The surface that the nanobody covered was built mostly from β-strands, with a few loop residues, and mixed many acidic side chains with aliphatic and aromatic ones. It belonged to a lipocalin family protein from an uncultured Rikenella species. Every structure and binding outcome described here was computed, and none was measured.

Target sequence: MTWEVYKTYYADEEGSEWDDEYGVAAGCQSFLIITANGTGAMEDIDEGNKHTTSFTYEIESGYVTITDSYGDTERWTVKSLTDKGLVLESICGNETLAIYYKRIK

Starting nanobody sequence: QVQLVESGGGLVQAGGSLRLSCAASGSILRILTMGWYRQAPGKQREVVATSDDGGSTDYADSVKGRFTISRDNDKNTVDLQMNNLKPEDTADYYCRAGIRLTVLHSRDYWGQGTQVTVSS

Predicted structure:
Amino acid sequence: MTWEVYKTYYADEEGSEWDDEYGVAAGCQSFLIITANGTGAMEDIDEGNKHTTSFTYEIESGYVTITDSYGDTERWTVKSLTDKGLVLESICGNETLAIYYKRIK
Amino acid sequence: QVQLVESGGGLVQAGGSLRLSCAASGSILRILTMGWYRQAPGKQREVVATSDDGGSTDYADSVKGRFTISRDNDKNTVDLQMNNLKPEDTADYYCRAGIRLTVLHSRDYWGQGTQVTVSS
């Protein structure tokens, strides 16, 4: 399965911010590629430059835990999952970050 | 938050050299692509040089052989060595970086710019 970021949402004590700068027109694309064996990759394209990071993942009830190839581990709340959309959310203290994906494969 | 700060701009005579530096600071998991862009008055911004995290570099045709991008991942800096400067190199120079903030999230950041003026 392949998901593409189409927007992000960030909020802290000072306010909220939407980041709409994703897609071909923005020159910034980000993909989440999920395979069945608990592995995947993130593919970032920035001004034509491609960067790929592999990861492993584990699904728990309502959560996904992701460990990238650099050894960094994060747990993300599955806020929404449909046939066409995925929303992952991270809450740390008074900060919230949500990533909005559309399915492309 | 993340900030990019450029330095090294100024006035130089044609044929001279300048070294631009850009430092990224703040909460950074890692830096993906860093690069230099420029914009002359009345013109569109253009890419000058980029460096990815694997050491691959790319240059605009107009600066090949004269400009060298270099990157220091320990200091989170990217420099642009500009040699044999020409009046057409006169512009505001901007640092841009793709920065991974968390495992799943990255953003693009821009510096405030530094002015380079090349006199004939």

Residues are numbered sequentially along each chain, without an antibody numbering scheme. At the start, the binder's CDR1 lay against the target's His51, Tyr70 and Asp72, while CDR3 supplied most of the remaining contacts. Each step introduced mutations into the working design, the best binder so far, and was judged against it.

The first step, Leu32→Phe + His105→Asp, brought a predicted loss. In CDR1, the binder's Leu32 had rested against target His51, and in CDR3, His105 had touched target Thr8 and Leu97. The variant could not be placed reliably, so its contacts were unknown. A carboxylate may have been unwelcome beside a leucine on an already acidic surface.

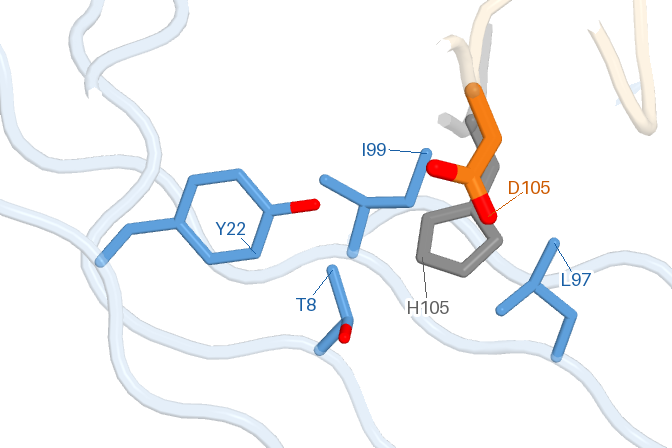
His105→Asp near target Thr8, Tyr22, Leu97 and Ile99, with the old side chain gray, the new one orange and the target's residues blue. Each close-up shows one of several predicted models, with close polar atoms joined by dashes; the text goes by what most predictions agree on, which may be fewer bonds.

With Leu29→Phe + Arg100→Pro + Val103→Asp, computed binding went down, and the binder's position was again uncertain. Leu29 in CDR1 had touched target Asp72. In CDR3, Arg100 had formed a salt bridge with target Asp44, which proline cannot do, and Val103 had lain against target Ile66, Asp68, Asp72 and Glu74, where an added negative charge would probably be repelled.

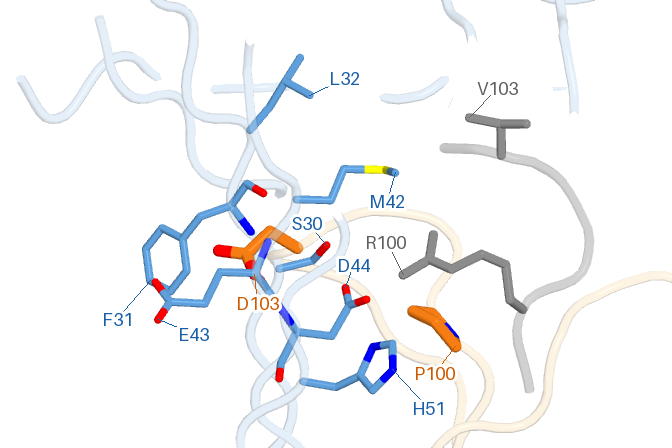
Val103→Asp and Arg100→Pro, laid onto the earlier design's pose, with target Leu32, Met42, Asp44 and His51.

Leu29→Phe + Thr33→Ile was expected to hurt. Both mutations put larger hydrophobic groups into CDR1 beside acidic residues: Leu29 had met target Asp72, and Thr33 had grazed target Asp46. No dependable model of the complex emerged, leaving the cause unresolved.

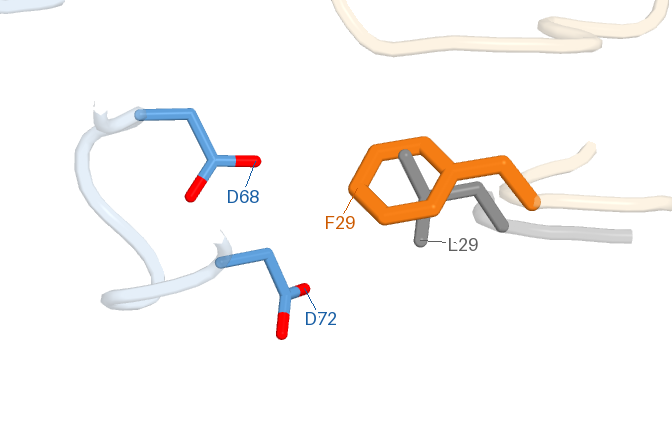
Leu29→Phe beside target Asp68 and Asp72.

Predicted affinity was lower for Asp53→His + Arg100→Phe. The binder's Asp53, in CDR2, had hydrogen-bonded to target His51, and phenylalanine could not replace the charge that Arg100 had offered target Asp44. Losing either interaction might have mattered, but the variant's placement was too doubtful to tell.

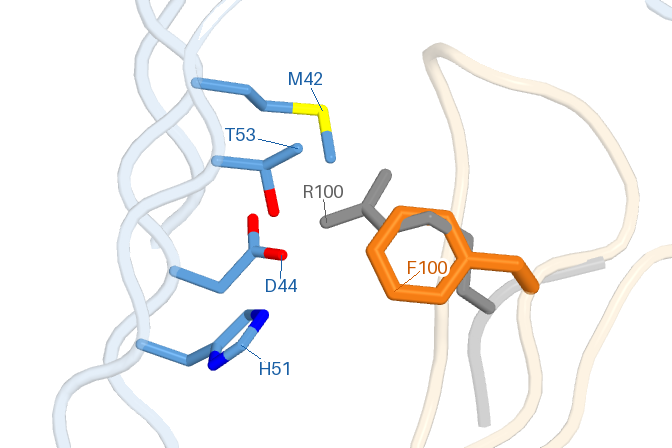
Arg100→Phe among target Met42, Asp44, His51 and Thr53.

Arg100→Lys + His105→Phe gave a predicted gain and became the working design. Lys100 kept the positive charge but exchanged target Asp44 for a salt bridge with Asp68 and contact with Tyr70. Phe105 moved from target Thr8 and Leu97 to Ile99, which the binder's Leu104 now reached too, and the backbone of binder Ser106 hydrogen-bonded to target Asp44. Better hydrophobic packing may have outweighed the loss of the links from binder Asp53 to target His51 and from binder Arg96 to target Asp46.

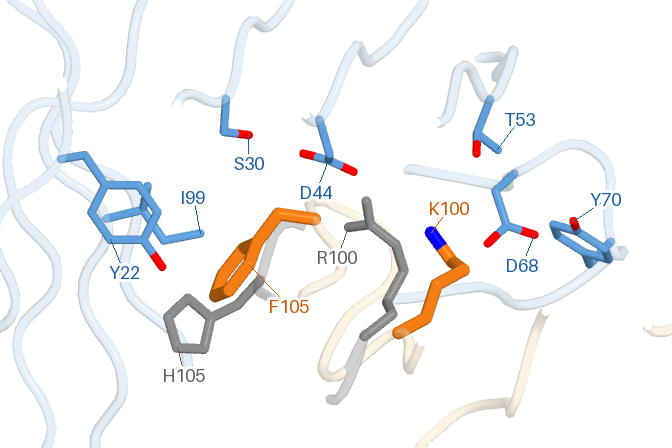
His105→Phe and Arg100→Lys with target Asp44, Asp68, Tyr70 and Ile99.

Computed binding fell with Arg30→Lys + Ser106→Glu. At position 30 in CDR1, lysine still touched target Tyr70 but lacked arginine's salt bridge to Asp72. Ser106 in CDR3 had hydrogen-bonded to target Asp44 through both backbone and side chain, whereas glutamate set one negative charge beside another. Both changes plausibly worsened the electrostatic match.

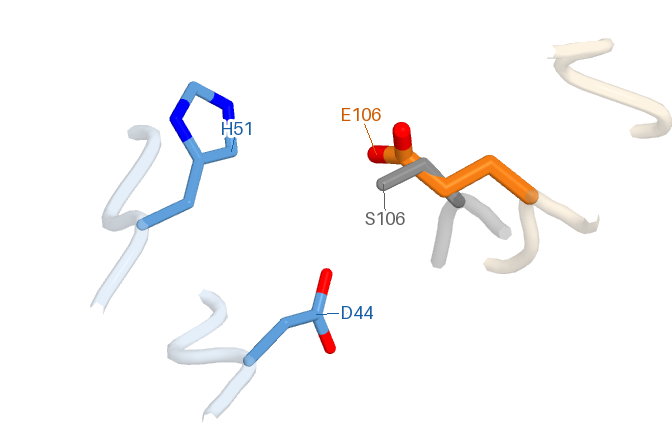
Ser106→Glu near target Asp44 and His51.

Leu104→Val + Asp108→Arg, both in CDR3, resulted in a predicted loss. Leu104 had reached a hydrophobic cluster of target Met42, Ile66, Trp76, Leu88 and Ile99, of which the shorter valine kept only Ile66 and Trp76. Arg108 formed a salt bridge with target Asp46, but Asp108's hydrogen bonds to Asp46 and Asn49 disappeared. The new charge pair apparently could not repay the lost packing and hydrogen bonds.

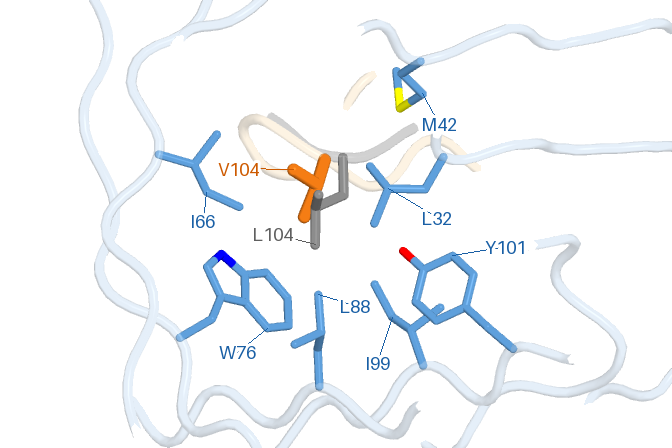
Leu104→Val facing target Met42, Ile66, Trp76, Leu88 and Ile99.

For Asp53→Glu + Val103→Ile + Phe105→Tyr, predicted affinity was higher, and these mutations were carried forward. Isoleucine's extra carbon reached target Phe55, while the backbone hydrogen bond to Glu74 persisted. Tyr105 spanned target Thr8, Leu97 and Ile99, where phenylalanine had met only Ile99. Glu53 merely brushed target His51, giving up Asp53's hydrogen bond to Tyr70, so the fuller CDR3 packing seemed the likelier benefit. The binder also shifted: its Arg30 left target Tyr70 and Asp72 for Thr53, and its Leu32 met target Asp44 and Asp46.

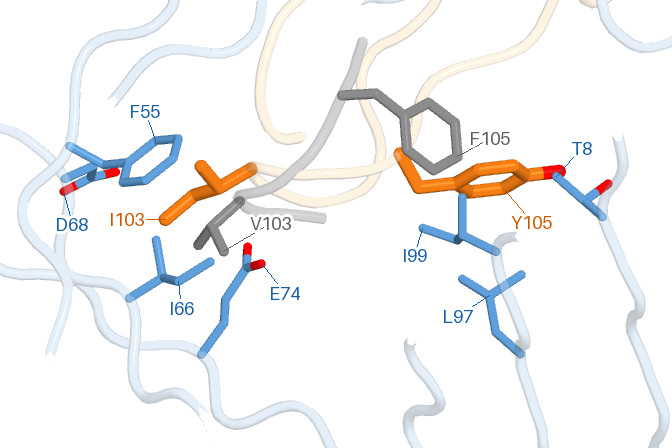
Val103→Ile and Phe105→Tyr with target Thr8, Phe55, Ile66, Leu97 and Ile99.

Lys100→Tyr + Ile103→Phe produced a large predicted loss. In the working design, Lys100 had been paired with target Asp44, and tyrosine reduced that salt bridge to a neutral hydrogen bond. Phe103 actually touched more of the target, adding Met42 and Thr53, but the binder's Leu32 and Thr33 lost contacts around target Asp46 and Glu47. The missing charge or the bulky rings may have cost more than the added contact returned.

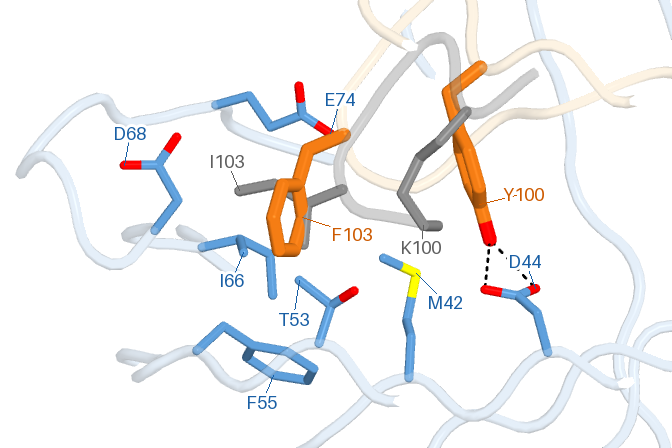
Ile103→Phe and Lys100→Tyr among target Met42, Asp44, Thr53, Phe55 and Ile66.

Computed binding went down sharply with Lys100→Arg + Ile103→Val + Tyr105→His, which restored the starting residues at those positions. Arginine kept the salt bridge to target Asp44, but valine no longer reached Phe55, and histidine held only Leu97. The binder shifted, its Arg30 returning to target Tyr70 and Asp72. Reduced hydrophobic contact was a plausible cause.

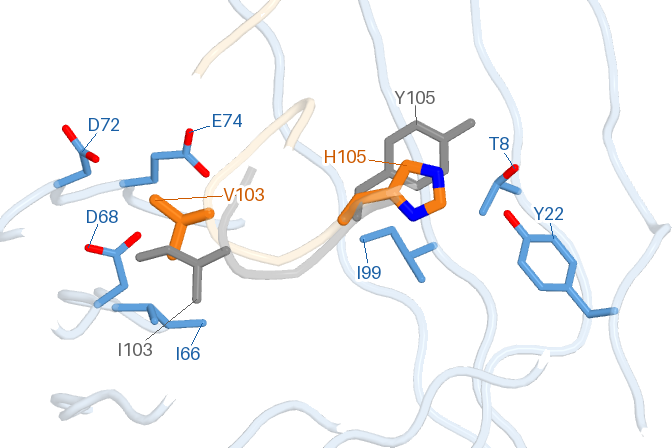
Ile103→Val and Tyr105→His with target Thr8, Tyr22, Ile66, Glu74 and Ile99.

Ile103→Val + Tyr105→His was likewise expected to hurt greatly. Valine again fell short of target Phe55, histidine touched Thr8, Tyr22 and Leu97 but missed Ile99, and the binder moved in a similar way. Because Lys100 was retained, this pair alone sufficed for a large predicted loss, although the shares of positions 103 and 105 could not be separated.

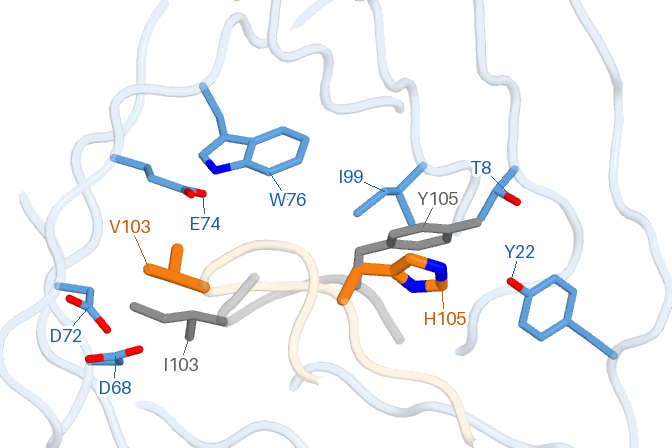
Ile103→Val and Tyr105→His near target Thr8, Tyr22, Asp72, Glu74 and Ile99.

Computed binding went up with Gly98→Phe + Asp108→Pro, and this variant became the working design. Gly98 in CDR3 had hardly met target Asp46, whereas the phenylalanine ring lay against Asp44, Asp46 and His51. Pro108 made no lasting contact where aspartate had touched target Ala26, but it removed a negative charge and may have stiffened the loop. The binder's Arg30 gained a salt bridge to target Asp68, and its framework Tyr37 met target Glu47. Filling the space beside glycine probably contributed, though neither mutation was tried alone.

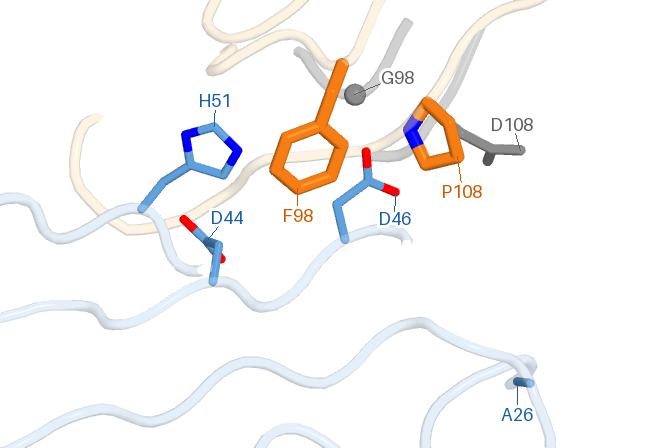
Gly98→Phe and Asp108→Pro with target Ala26, Asp44, Asp46 and His51.

Leu104→Phe + Ser106→Met lowered predicted affinity. Phe104 remained in the hydrophobic cluster, gaining the target's Leu32 and Leu88 but losing Phe55. Met106 lay against target Ser30 and Asp44 without serine's hydrogen bond to the latter. Covering a carboxylate with a nonpolar chain may have been costly, and the ring may have fitted less well than leucine.

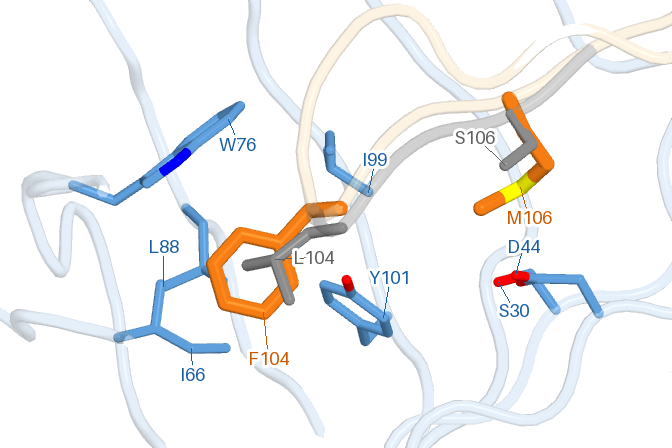
Leu104→Phe and Ser106→Met with target Ser30, Asp44, Ile66, Trp76 and Leu88.

A large predicted loss followed Ile103→Thr + Ser106→Arg. Threonine hydrogen-bonded to target Glu74 and Trp76 but gave up isoleucine's contacts with Phe55 and Ile66. Arg106 replaced serine's hydrogen bond with a salt bridge to target Asp44, while binder Arg30 lost target Asp68 and binder Tyr37 lost target Glu47. The new polar interactions seemed a poor exchange for those contacts and the hydrophobic packing.

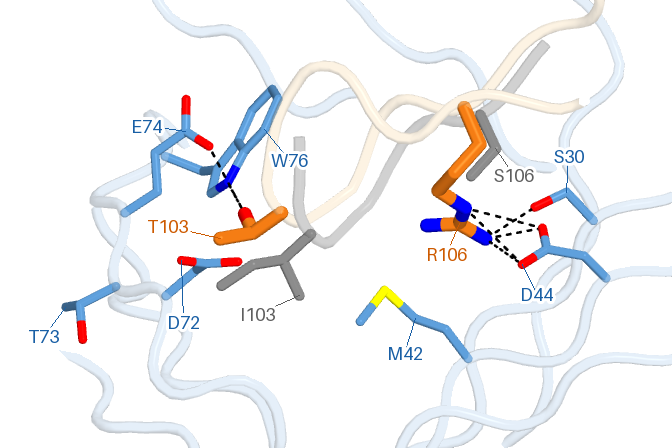
Ile103→Thr and Ser106→Arg near target Met42, Asp44, Glu74 and Trp76.

Predicted affinity was much lower for Arg96→His + Ile103→Tyr. Arg96, at the base of CDR3, had formed salt bridges with target Asp46 and Glu47, while the shorter, largely neutral histidine managed only a hydrogen bond to Asp46. Tyr103 hydrogen-bonded to target Asp68 but touched neither Phe55 nor Ile66. Either the weaker charge pairing or the vacated hydrophobic site could have been responsible.

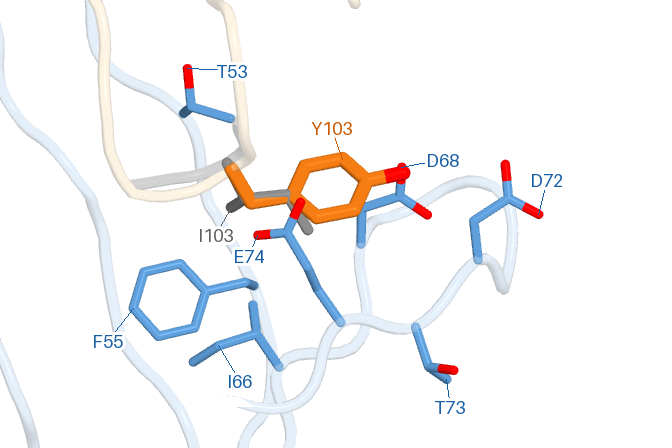
Ile103→Tyr among target Phe55, Ile66, Asp68, Asp72 and Glu74.

With Phe98→Lys + Leu104→Ile, computed binding dropped steeply. Lysine touched only target Asp46, losing the ring's contacts with Asp44 and His51, and formed no salt bridge despite its acidic neighbors. Ile104 traded target Met42 for target Leu32 and Ile99 and added a backbone hydrogen bond to Glu74, so its contacts offered no clear explanation. The missing ring may have mattered more, as may the departure of binder Arg30 from target Asp68 and Tyr70.

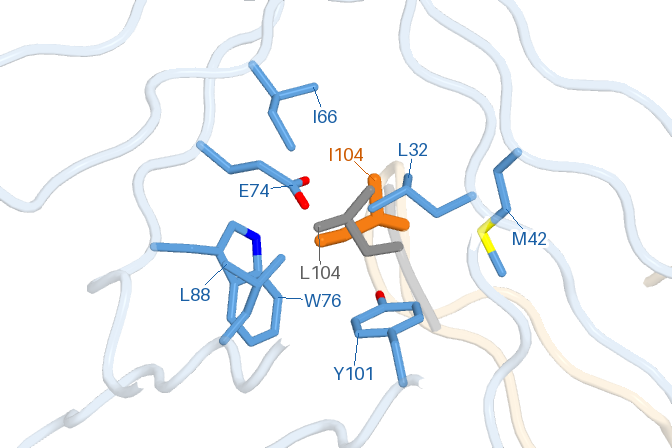
Leu104→Ile with target Leu32, Met42, Ile66, Glu74 and Trp76.

The best design overall was therefore the one carrying Asp53→Glu + Gly98→Phe + Arg100→Lys + Val103→Ile + His105→Tyr + Asp108→Pro. Its predicted affinity was far higher than that of the starting nanobody, and its interface was modelled with confidence.

Final nanobody sequence: QVQLVESGGGLVQAGGSLRLSCAASGSILRILTMGWYRQAPGKQREVVATSDEGGSTDYADSVKGRFTISRDNDKNTVDLQMNNLKPEDTADYYCRAFIKLTILYSRPYWGQGTQVTVSS

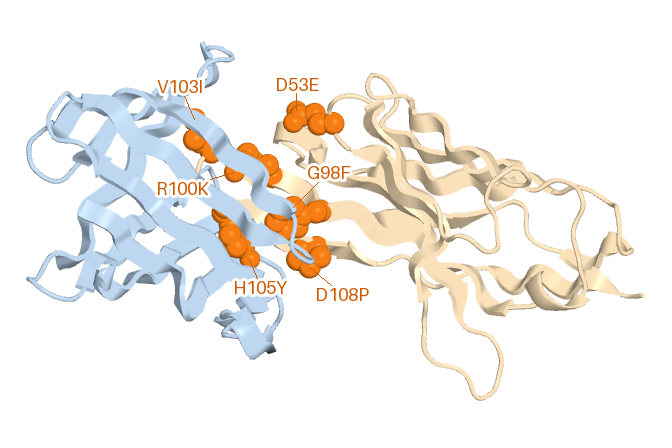
The whole final complex, with the target pale blue, the binder pale orange and the side chains that differ from the start as orange spheres.

Since mutations always came in groups, each preference of this target remained an inference. The predictions favored a binder whose CDR3 carried a hydrophobic core: isoleucine at 103 against target Phe55 and Ile66, with its backbone bonded to Glu74; leucine at 104 against Met42 and Trp76; tyrosine at 105 over Thr8 and Leu97; and phenylalanine at 98 beside Asp44, Asp46 and His51. Around that core they favored positive partners for the target's acids, with binder Arg30 at Asp68, Arg96 at Asp46 and Glu47, Lys100 at Asp44 and Arg107 at Glu17, together with a small hydrogen-bonding serine at 106 facing Asp44.

The predictions argued against acidic residues at binder positions 103, 105 and 106, removal of the charge at 96 or 100, smaller, polar or aromatic replacements for Ile103, and exchanging Leu104 or Ser106 for any of the residues tried. Acidic as the surface was, they did not favor adding positive charge indiscriminately: variants that introduced it at 98, 106 or 108, each while also altering the hydrophobic core, all had lower predicted affinity.